The target was coiled-coil-helix-coiled-coil-helix domain-containing protein 7 from Laurasiatheria, or possibly one domain of it.

Target sequence: MPMVARRLRDPDINPCLSESDASTRCMDENNYDRERCSTYFLKYKNCRKFWNSIMVQRRQNGVTPSMPTAAERDEILGSMGKMPY

Its site was largely helical, taking in Ser20 to Asp28 and Phe41 to Asn52, along with a loop at Asn31 to Asp33 and a stretch near the N-terminus. The binder was a helical minibinder of 93 residues.

Starting binder sequence: SYVAEAVLIIKRALAFMRERVNDPELDAPDQKQTADERLKQVLRKADQQEEEAAKRVAEDGKVPEADAKELRKLLKELRAEARRIHDEVQALN

A model of the two together, with the target as the first chain:
């Protein structure tokens, strides 16, 4: 059950997988020197902040699932004209 | 020094891994708490190695090369243990 056992790796549940992976890879490659990876941490943080705000709005409006799925997130990003993170 | 750098790297790794296991978006509070306690134990082991090395420097003026190499190996093993704890949490839920 590798896909089920890795629910944090499920793109429909976790919106910022590639950003998380990029920051982890940068840390692994740079002896965990956070300053060398600051742009990756900033991008991950902004990704989480953006999608968490969307999730809160959807929860308040009774939308299910509150965290948009991967397909829903692609649609939202496509409608925005520029990347919000 | 060589030993001081190795200790710095493992402490940075542990801080990063503790941040990731405590991700507020992960809904696994018992597993997060257990993983964080295990990572604290790894940190205590690393602190003990740093303290022992500091005592050797204070008493003998240096850590002998053979002892420094063994210490680096132990710190590398502690870092690998910390990474396994981190990865177990990242596989949850």
């Amino acid at each position: 059950m590798p896909m089920v056992a890795r629910r944090l790796r499920d793109p429909d549940i976790n919106p910022c997988l590639s950003e998380s992976d990029a920051s982890t890879r940068c840390m692994d490659e740079n002896n965990y020197d956070r300053e060398r990876c600051s742009t990756y941490f900033l991008k991950y943080k902004n990704c989480r902040k953006f999608w968490n705000s969307i999730m809160v709005q959807r929860r308040q409006n009774g939308v299910t699932p509150s965290m948009p799925t991967a397909a829903e997130r692609d649609e939202i990003l496509g409608s925005m004209g520029k990347m919000p993170y | 020094s060589y030993v001081a750098e190795a200790v710095l790297i493992i402490k940075r790794a542990l801080a990063f891994m503790r941040e990731r296991v405590n991700d507020p978006e992960l809904d696994a509070p018992d597993q997060k708490q257990t993983a964080d306690e295990r990572l604290k134990q790894v940190l205590r082991k690393a602190d003990q190695q740093e303290e022992e090395a500091a005592k050797r420097v204070a008493e003998d003026g240096k850590v002998p090369e053979a002892d420094a190499k063994e210490l680096r190996k132990l710190l590398k093993e502690l870092r690998a243990e910390a990474r396994r704890i981190h990865d177990e949490v990242q596989a949850l839920n």

All structures and binding changes here were computed predictions, not experimental observations. Each step made substitutions in the parent sequence, meaning the best binder up to that point.

## Step 1: R83P

The R83P variant was predicted to associate with the target far less readily than the parent sequence. Binder Arg83, in helix 3, had formed a salt bridge with target Asp28, and the variant could not be placed reliably. Proline lacks a backbone NH, so it probably disturbed the helix besides removing the charge.

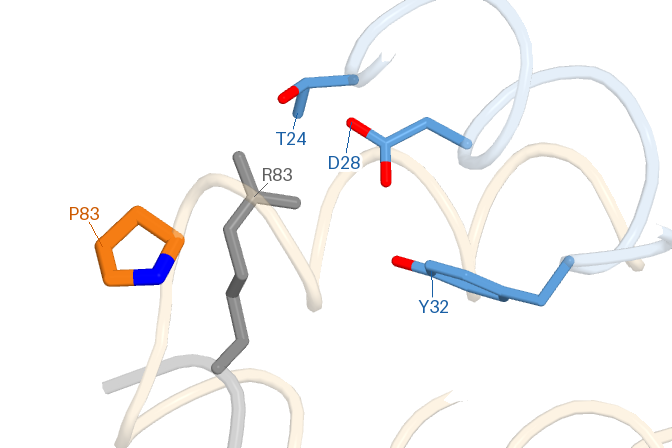
R83P on the parent's pose near target Thr24, Asp28 and Tyr32, with the old side chain gray, the new one orange and target residues blue. These views use one predicted model apiece and draw its polar contacts as dashes; the text counts only contacts that most of the models share.

## Step 2: R12F

With R12F in place, predicted engagement of the target was much worse. Binder Arg12, in helix 1, had rested against target Tyr32, and no dependable pose remained. A rigid ring may have been a poor replacement for a flexible, charged chain beside this polar loop.

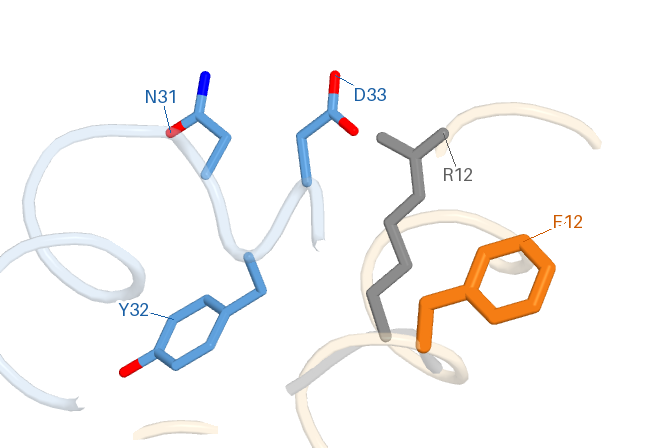
R12F on the parent's pose, beside target Asn31, Tyr32 and Asp33.

## Step 3: F16Q, E19D, L92E

Together, F16Q, E19D and L92E were computed to be strongly destabilizing for binding. In helix 1, binder Phe16 had nestled among target Thr24, Met27, Tyr32 and Phe41, while binder Glu19 paired with target Arg34. Binder Leu92, in a loop, had only grazed target Ala5 and Leu8. The variant's placement was uncertain; putting polar glutamine on a largely hydrophobic patch was a plausible cause, though untested alone.

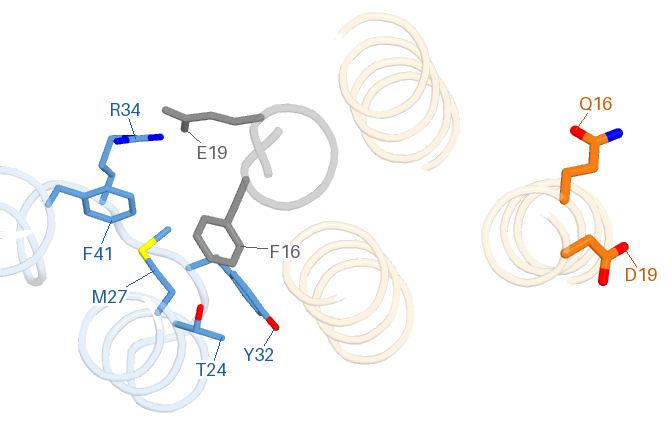
F16Q and E19D on the parent's pose, with target Met27, Tyr32, Arg34 and Phe41.

## Step 4: F16L, E25S, R83K

For F16L, E25S and R83K, the predicted binding verdict was very unfavorable, and no reliable complex emerged. Leucine kept binder position 16 hydrophobic but lacked the broad ring. Serine removed the charge that had paired the binder's loop residue Glu25 with target Arg48, while lysine kept the charge facing target Asp28. Their shares could not be separated.

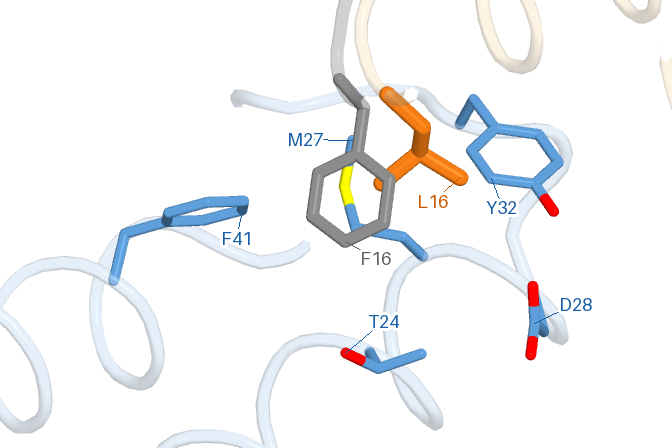
F16L on the parent's pose, among target Thr24, Met27, Tyr32 and Phe41.

## Step 5: E19L, E25D

Edited by E19L and E25D, the binder was expected to bind less strongly. Its pose was unresolved, but leucine could not replace the salt bridge to target Arg34, and the shorter aspartate may have reached target Arg48 less easily.

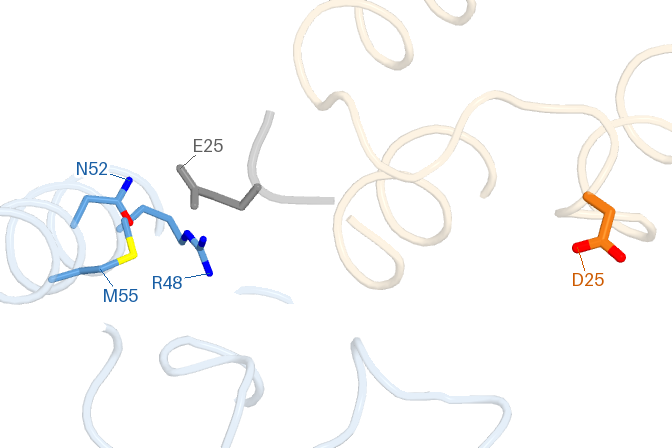
E25D on the parent's pose, near target Arg48, Asn52 and Met55.

## Step 6: I9L, F16L, R83P

I9L, F16L and R83P drew a computed call of far worse, without a trustworthy pose. Binder Ile9, in helix 1, had touched target Asn31. Since R83P had been very damaging alone, little could be learned about either leucine.

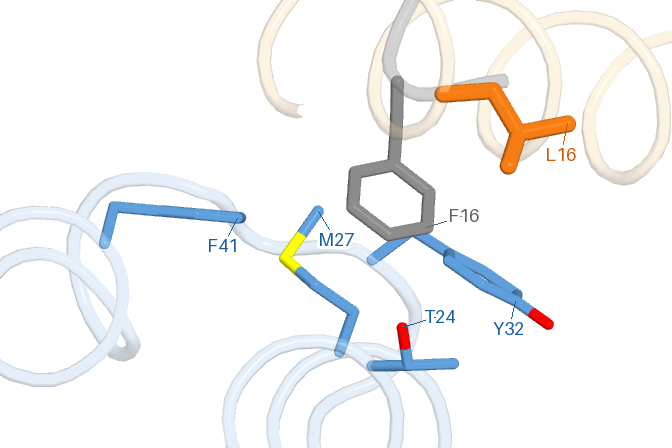
F16L with target Thr24, Met27, Tyr32 and Phe41.

## Step 7: I9T, Q41I

The variant with I9T and Q41I was predicted to associate more readily, and became the parent sequence. Binder Thr9 kept the contact with target Asn31, perhaps suiting that polar neighbor better. In helix 2, binder Gln41 had made no lasting contact, whereas Ile41 brushed target Asp28 and Tyr32.

The pose also shifted: binder Arg38 replaced Arg83 as the partner of target Asp28, and binder Lys45 settled against target Tyr32. Neither substitution could be credited alone. The Arg83 bridge was evidently dispensable in this pose, which supported helix disruption as the explanation for R83P.

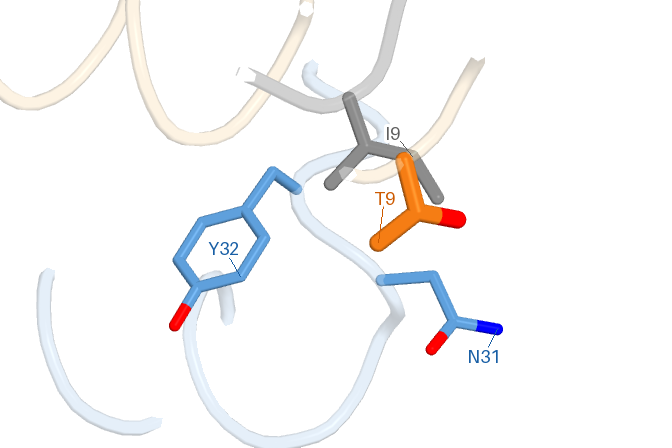
I9T beside target Asn31 and Tyr32.

## Step 8: T9N

With T9N in place, the target was predicted to be engaged far worse, and the contact with target Asn31 could no longer be assessed. Isoleucine and threonine both branch at the beta carbon and asparagine does not, so shape may have mattered more than polarity here.

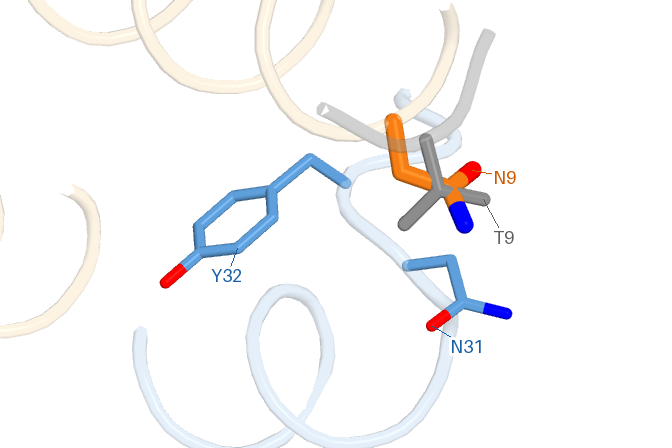
T9N beside target Asn31 and Tyr32.

## Step 9: F16E, E19Y, L26F

The combination of F16E, E19Y and L26F was modelled as severely destabilizing for binding, leaving no convincing pose. Glutamate brought charge to the patch around target Met27, tyrosine gave up the ionic pairing with target Arg34, and phenylalanine enlarged a binder loop residue that had just skimmed target Leu8. Any of these could have contributed.

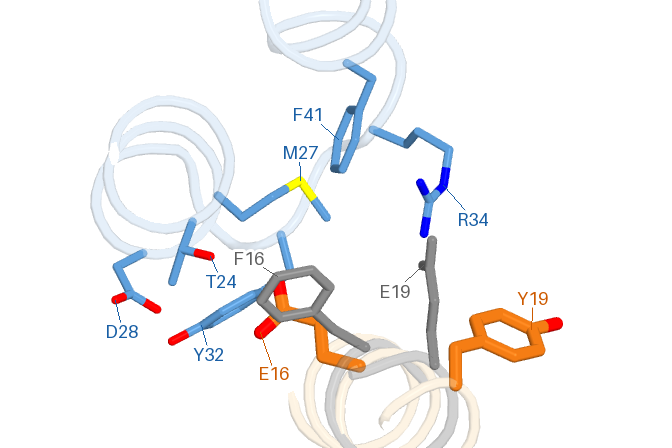
F16E and E19Y on the parent's pose, with target Met27, Tyr32, Arg34 and Phe41.

## Step 10: R12L, F16Y

For R12L and F16Y, the computed verdict on binding was highly unfavorable. Both binder positions had leaned on target Tyr32, and the variant found no settled placement. The lost arginine or the added hydroxyl, which is costly to bury unpaired, might have been responsible.

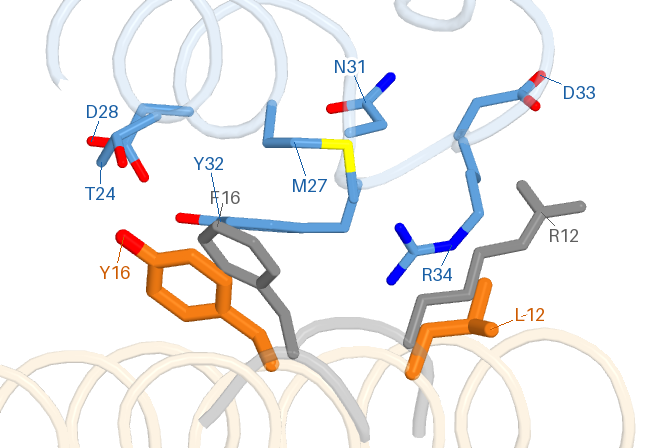
R12L and F16Y on the parent's pose, near target Met27, Tyr32 and Asp33.

## Step 11: D30E, R38A

Given D30E and R38A, both in helix 2, the binder was expected to bind about as strongly as before. Binder Asp30 had only skirted target Arg7 to Arg9, while the longer Glu30 lay against target Arg7 and Leu8 and formed a salt bridge with that arginine. Alanine lost the bridge to target Asp28, but binder Lys45 took it over and hydrogen-bonded to the Asp28 backbone and target Asn31. Gains and losses apparently balanced, and neither substitution was kept.

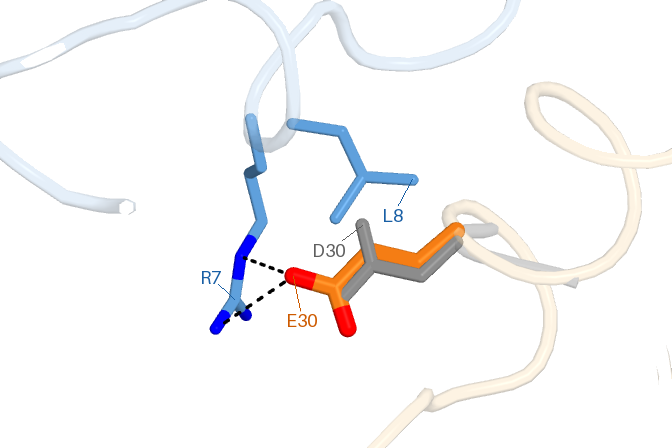
D30E near target Arg7 and Leu8, with the old binder laid onto the new pose.

## Step 12: R38F

R38F earned a predicted call of better and was carried forward. Binder position 38 traded its salt bridge with target Asp28 for contact between the ring and target Thr24. Binder Lys45 hydrogen-bonded to target Asn31 and the Asp28 backbone, and binder Gln33 to the backbone of target Leu8, although binder Glu25 lay less snugly on target Arg48. Covering the threonine with a nonpolar surface may have been worth more than the ion pair.

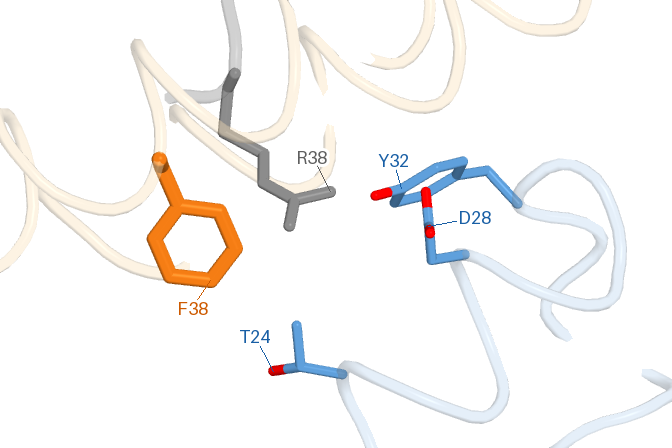
R38F with target Thr24, Asp28 and Tyr32.

## Step 13: A13L

The A13L variant was predicted to associate about as readily as the parent sequence, and was set aside. In helix 1, leucine touched target Tyr32 just as alanine had. Binder Arg12, Glu19 and Arg20 gained contact with target Asp33, Phe41 and Tyr44, respectively. However, binder Arg20 lost hydrogen bonds to target Ser20 and Thr24, and binder Glu25 lost its bridge to target Arg48, suggesting an even exchange.

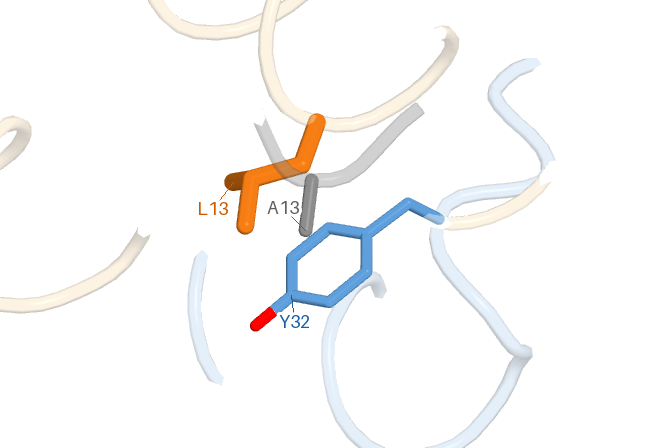
A13L next to target Tyr32.

## Step 14: V63A

With V63A in place, modelled engagement was essentially unchanged, so the parent sequence stayed. Neither side chain at this binder loop position made a persistent contact with the target.

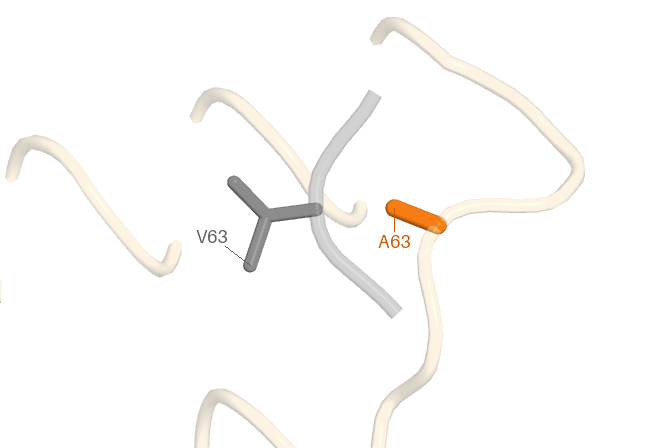
V63A, with no target residue close enough to be drawn.

## Step 15: R20L

R20L was computed to be sharply destabilizing for binding. Binder Arg20, in helix 1, had hydrogen-bonded to target Ser20, Ser23 and Thr24. Leucine has no side-chain donor for those hydroxyls, which probably explained why no stable placement was found.

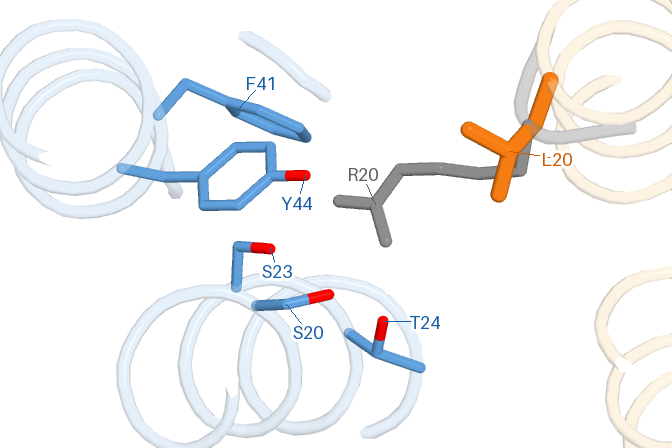
R20L on the parent's pose, with target Ser20, Ser23, Thr24 and Tyr44.

## Step 16: D30E, Q33E, A66K

For D30E, Q33E and A66K, the predicted binding verdict was favorable, and all three entered the parent sequence. In helix 2, binder Gln33 had touched target Arg6 and Leu8, hydrogen-bonding to the Leu8 backbone. Glu33 kept these interactions and added contact and a backbone hydrogen bond with target Arg7. Binder Glu30 retained contact with target Leu8 but lost the bridge Asp30 had by then made to Arg7. Binder position 66, in helix 3, stayed off the interface.

Elsewhere the contacts shifted much as in the neutral step 13, and binder Asp27 also let go of target Arg7. A closer hold by Glu33 on this basic stretch was a plausible source of the gain, but it was not isolated.

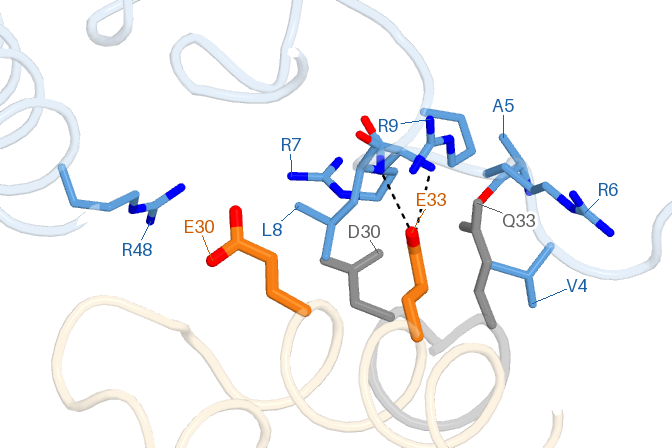
Q33E and D30E along target Arg6, Arg7, Leu8 and Arg9.

## Step 17: R12F, F16H

Edited by R12F and F16H, the binder was expected to bind far less strongly. Binder Phe12 kept target Tyr32 but lost Asp33, and binder His16 kept target Met27, Tyr32 and Phe41 but lost Thr24. Binder Arg20, Asp23 and Glu37 lost polar links to target Ser23, Tyr44 and Arg9, respectively, though binder Asp27 regained target Arg7. R12F had already been harmful alone, so histidine's share was unclear.

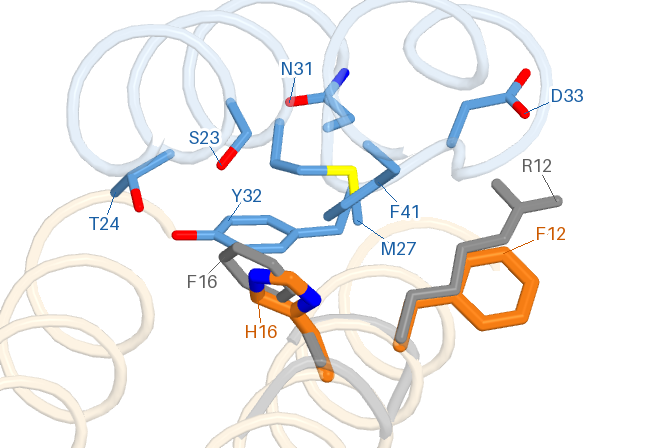
R12F and F16H with target Thr24, Met27, Tyr32, Asp33 and Phe41.

## Step 18: P29E, Q31K, R56K

P29E, Q31K and R56K, all in helix 2, drew a computed call of no real difference and were not kept. None of these binder positions had held the target before, and only Glu29 did afterward, touching target Arg7. Binder Asp27 and Glu30 formed salt bridges to that arginine and binder Glu25 met target Lys49, while binder Asp23 lost its hydrogen bond to target Tyr44. The extra ion pairs brought no evident net benefit.

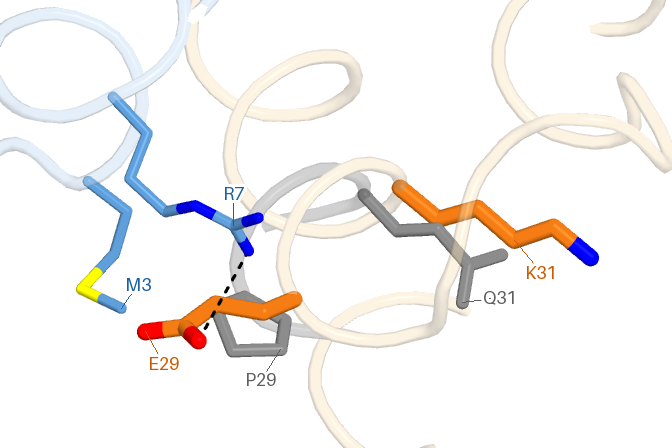
P29E and Q31K near target Met3 and Arg7.

## The resulting design

The best design came from step 16 and carried I9T, D30E, Q33E, R38F, Q41I and A66K. It was predicted to bind far better than the starting binder, with a confidently modelled interface.

Final binder sequence: SYVAEAVLTIKRALAFMRERVNDPELDAPEQKETADEFLKIVLRKADQQEEEAAKRVAEDGKVPEKDAKELRKLLKELRAEARRIHDEVQALN

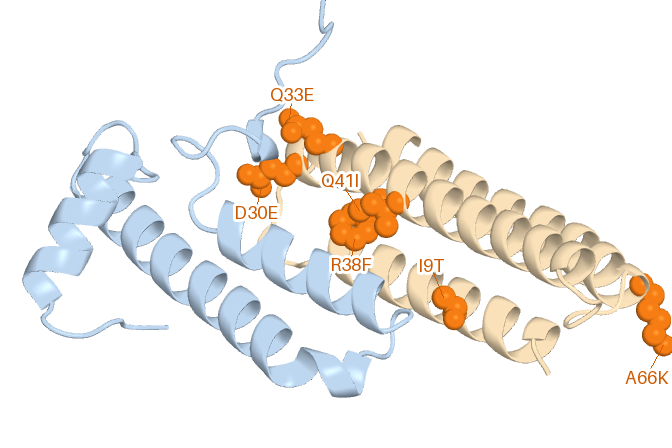
The whole final complex, with the target pale blue, the binder pale orange and side chains that differ from the start as orange spheres.

## What the target wanted

The predictions favored binder Phe16 against target Thr24, Met27, Tyr32 and Phe41, although it was never substituted alone. Single substitutions gave firmer support to binder Arg12 beside target Tyr32 and Asp33, to the hydrogen-bonding Arg20 near target Ser23, and to a beta-branched residue at binder position 9 against target Asn31. Phenylalanine was preferred to arginine at binder position 38, even though its contact with target Thr24 did not persist in the final model.

Around this core, the favored design set binder Ile41 and Lys45 against target Tyr32, with the lysine also pairing with target Asp28. Glutamates at binder positions 19, 25, 33 and 37 met target Arg34, Arg48, the Arg7–Leu8 backbone and Arg9, respectively.

The predictions argued against proline at binder position 83, phenylalanine at 12, asparagine at 9 and leucine at 20, and every combination that replaced binder Phe16 fared far worse. Enlarging binder Ala13 or adding salt bridges to target Arg7 offered no clear predicted gain.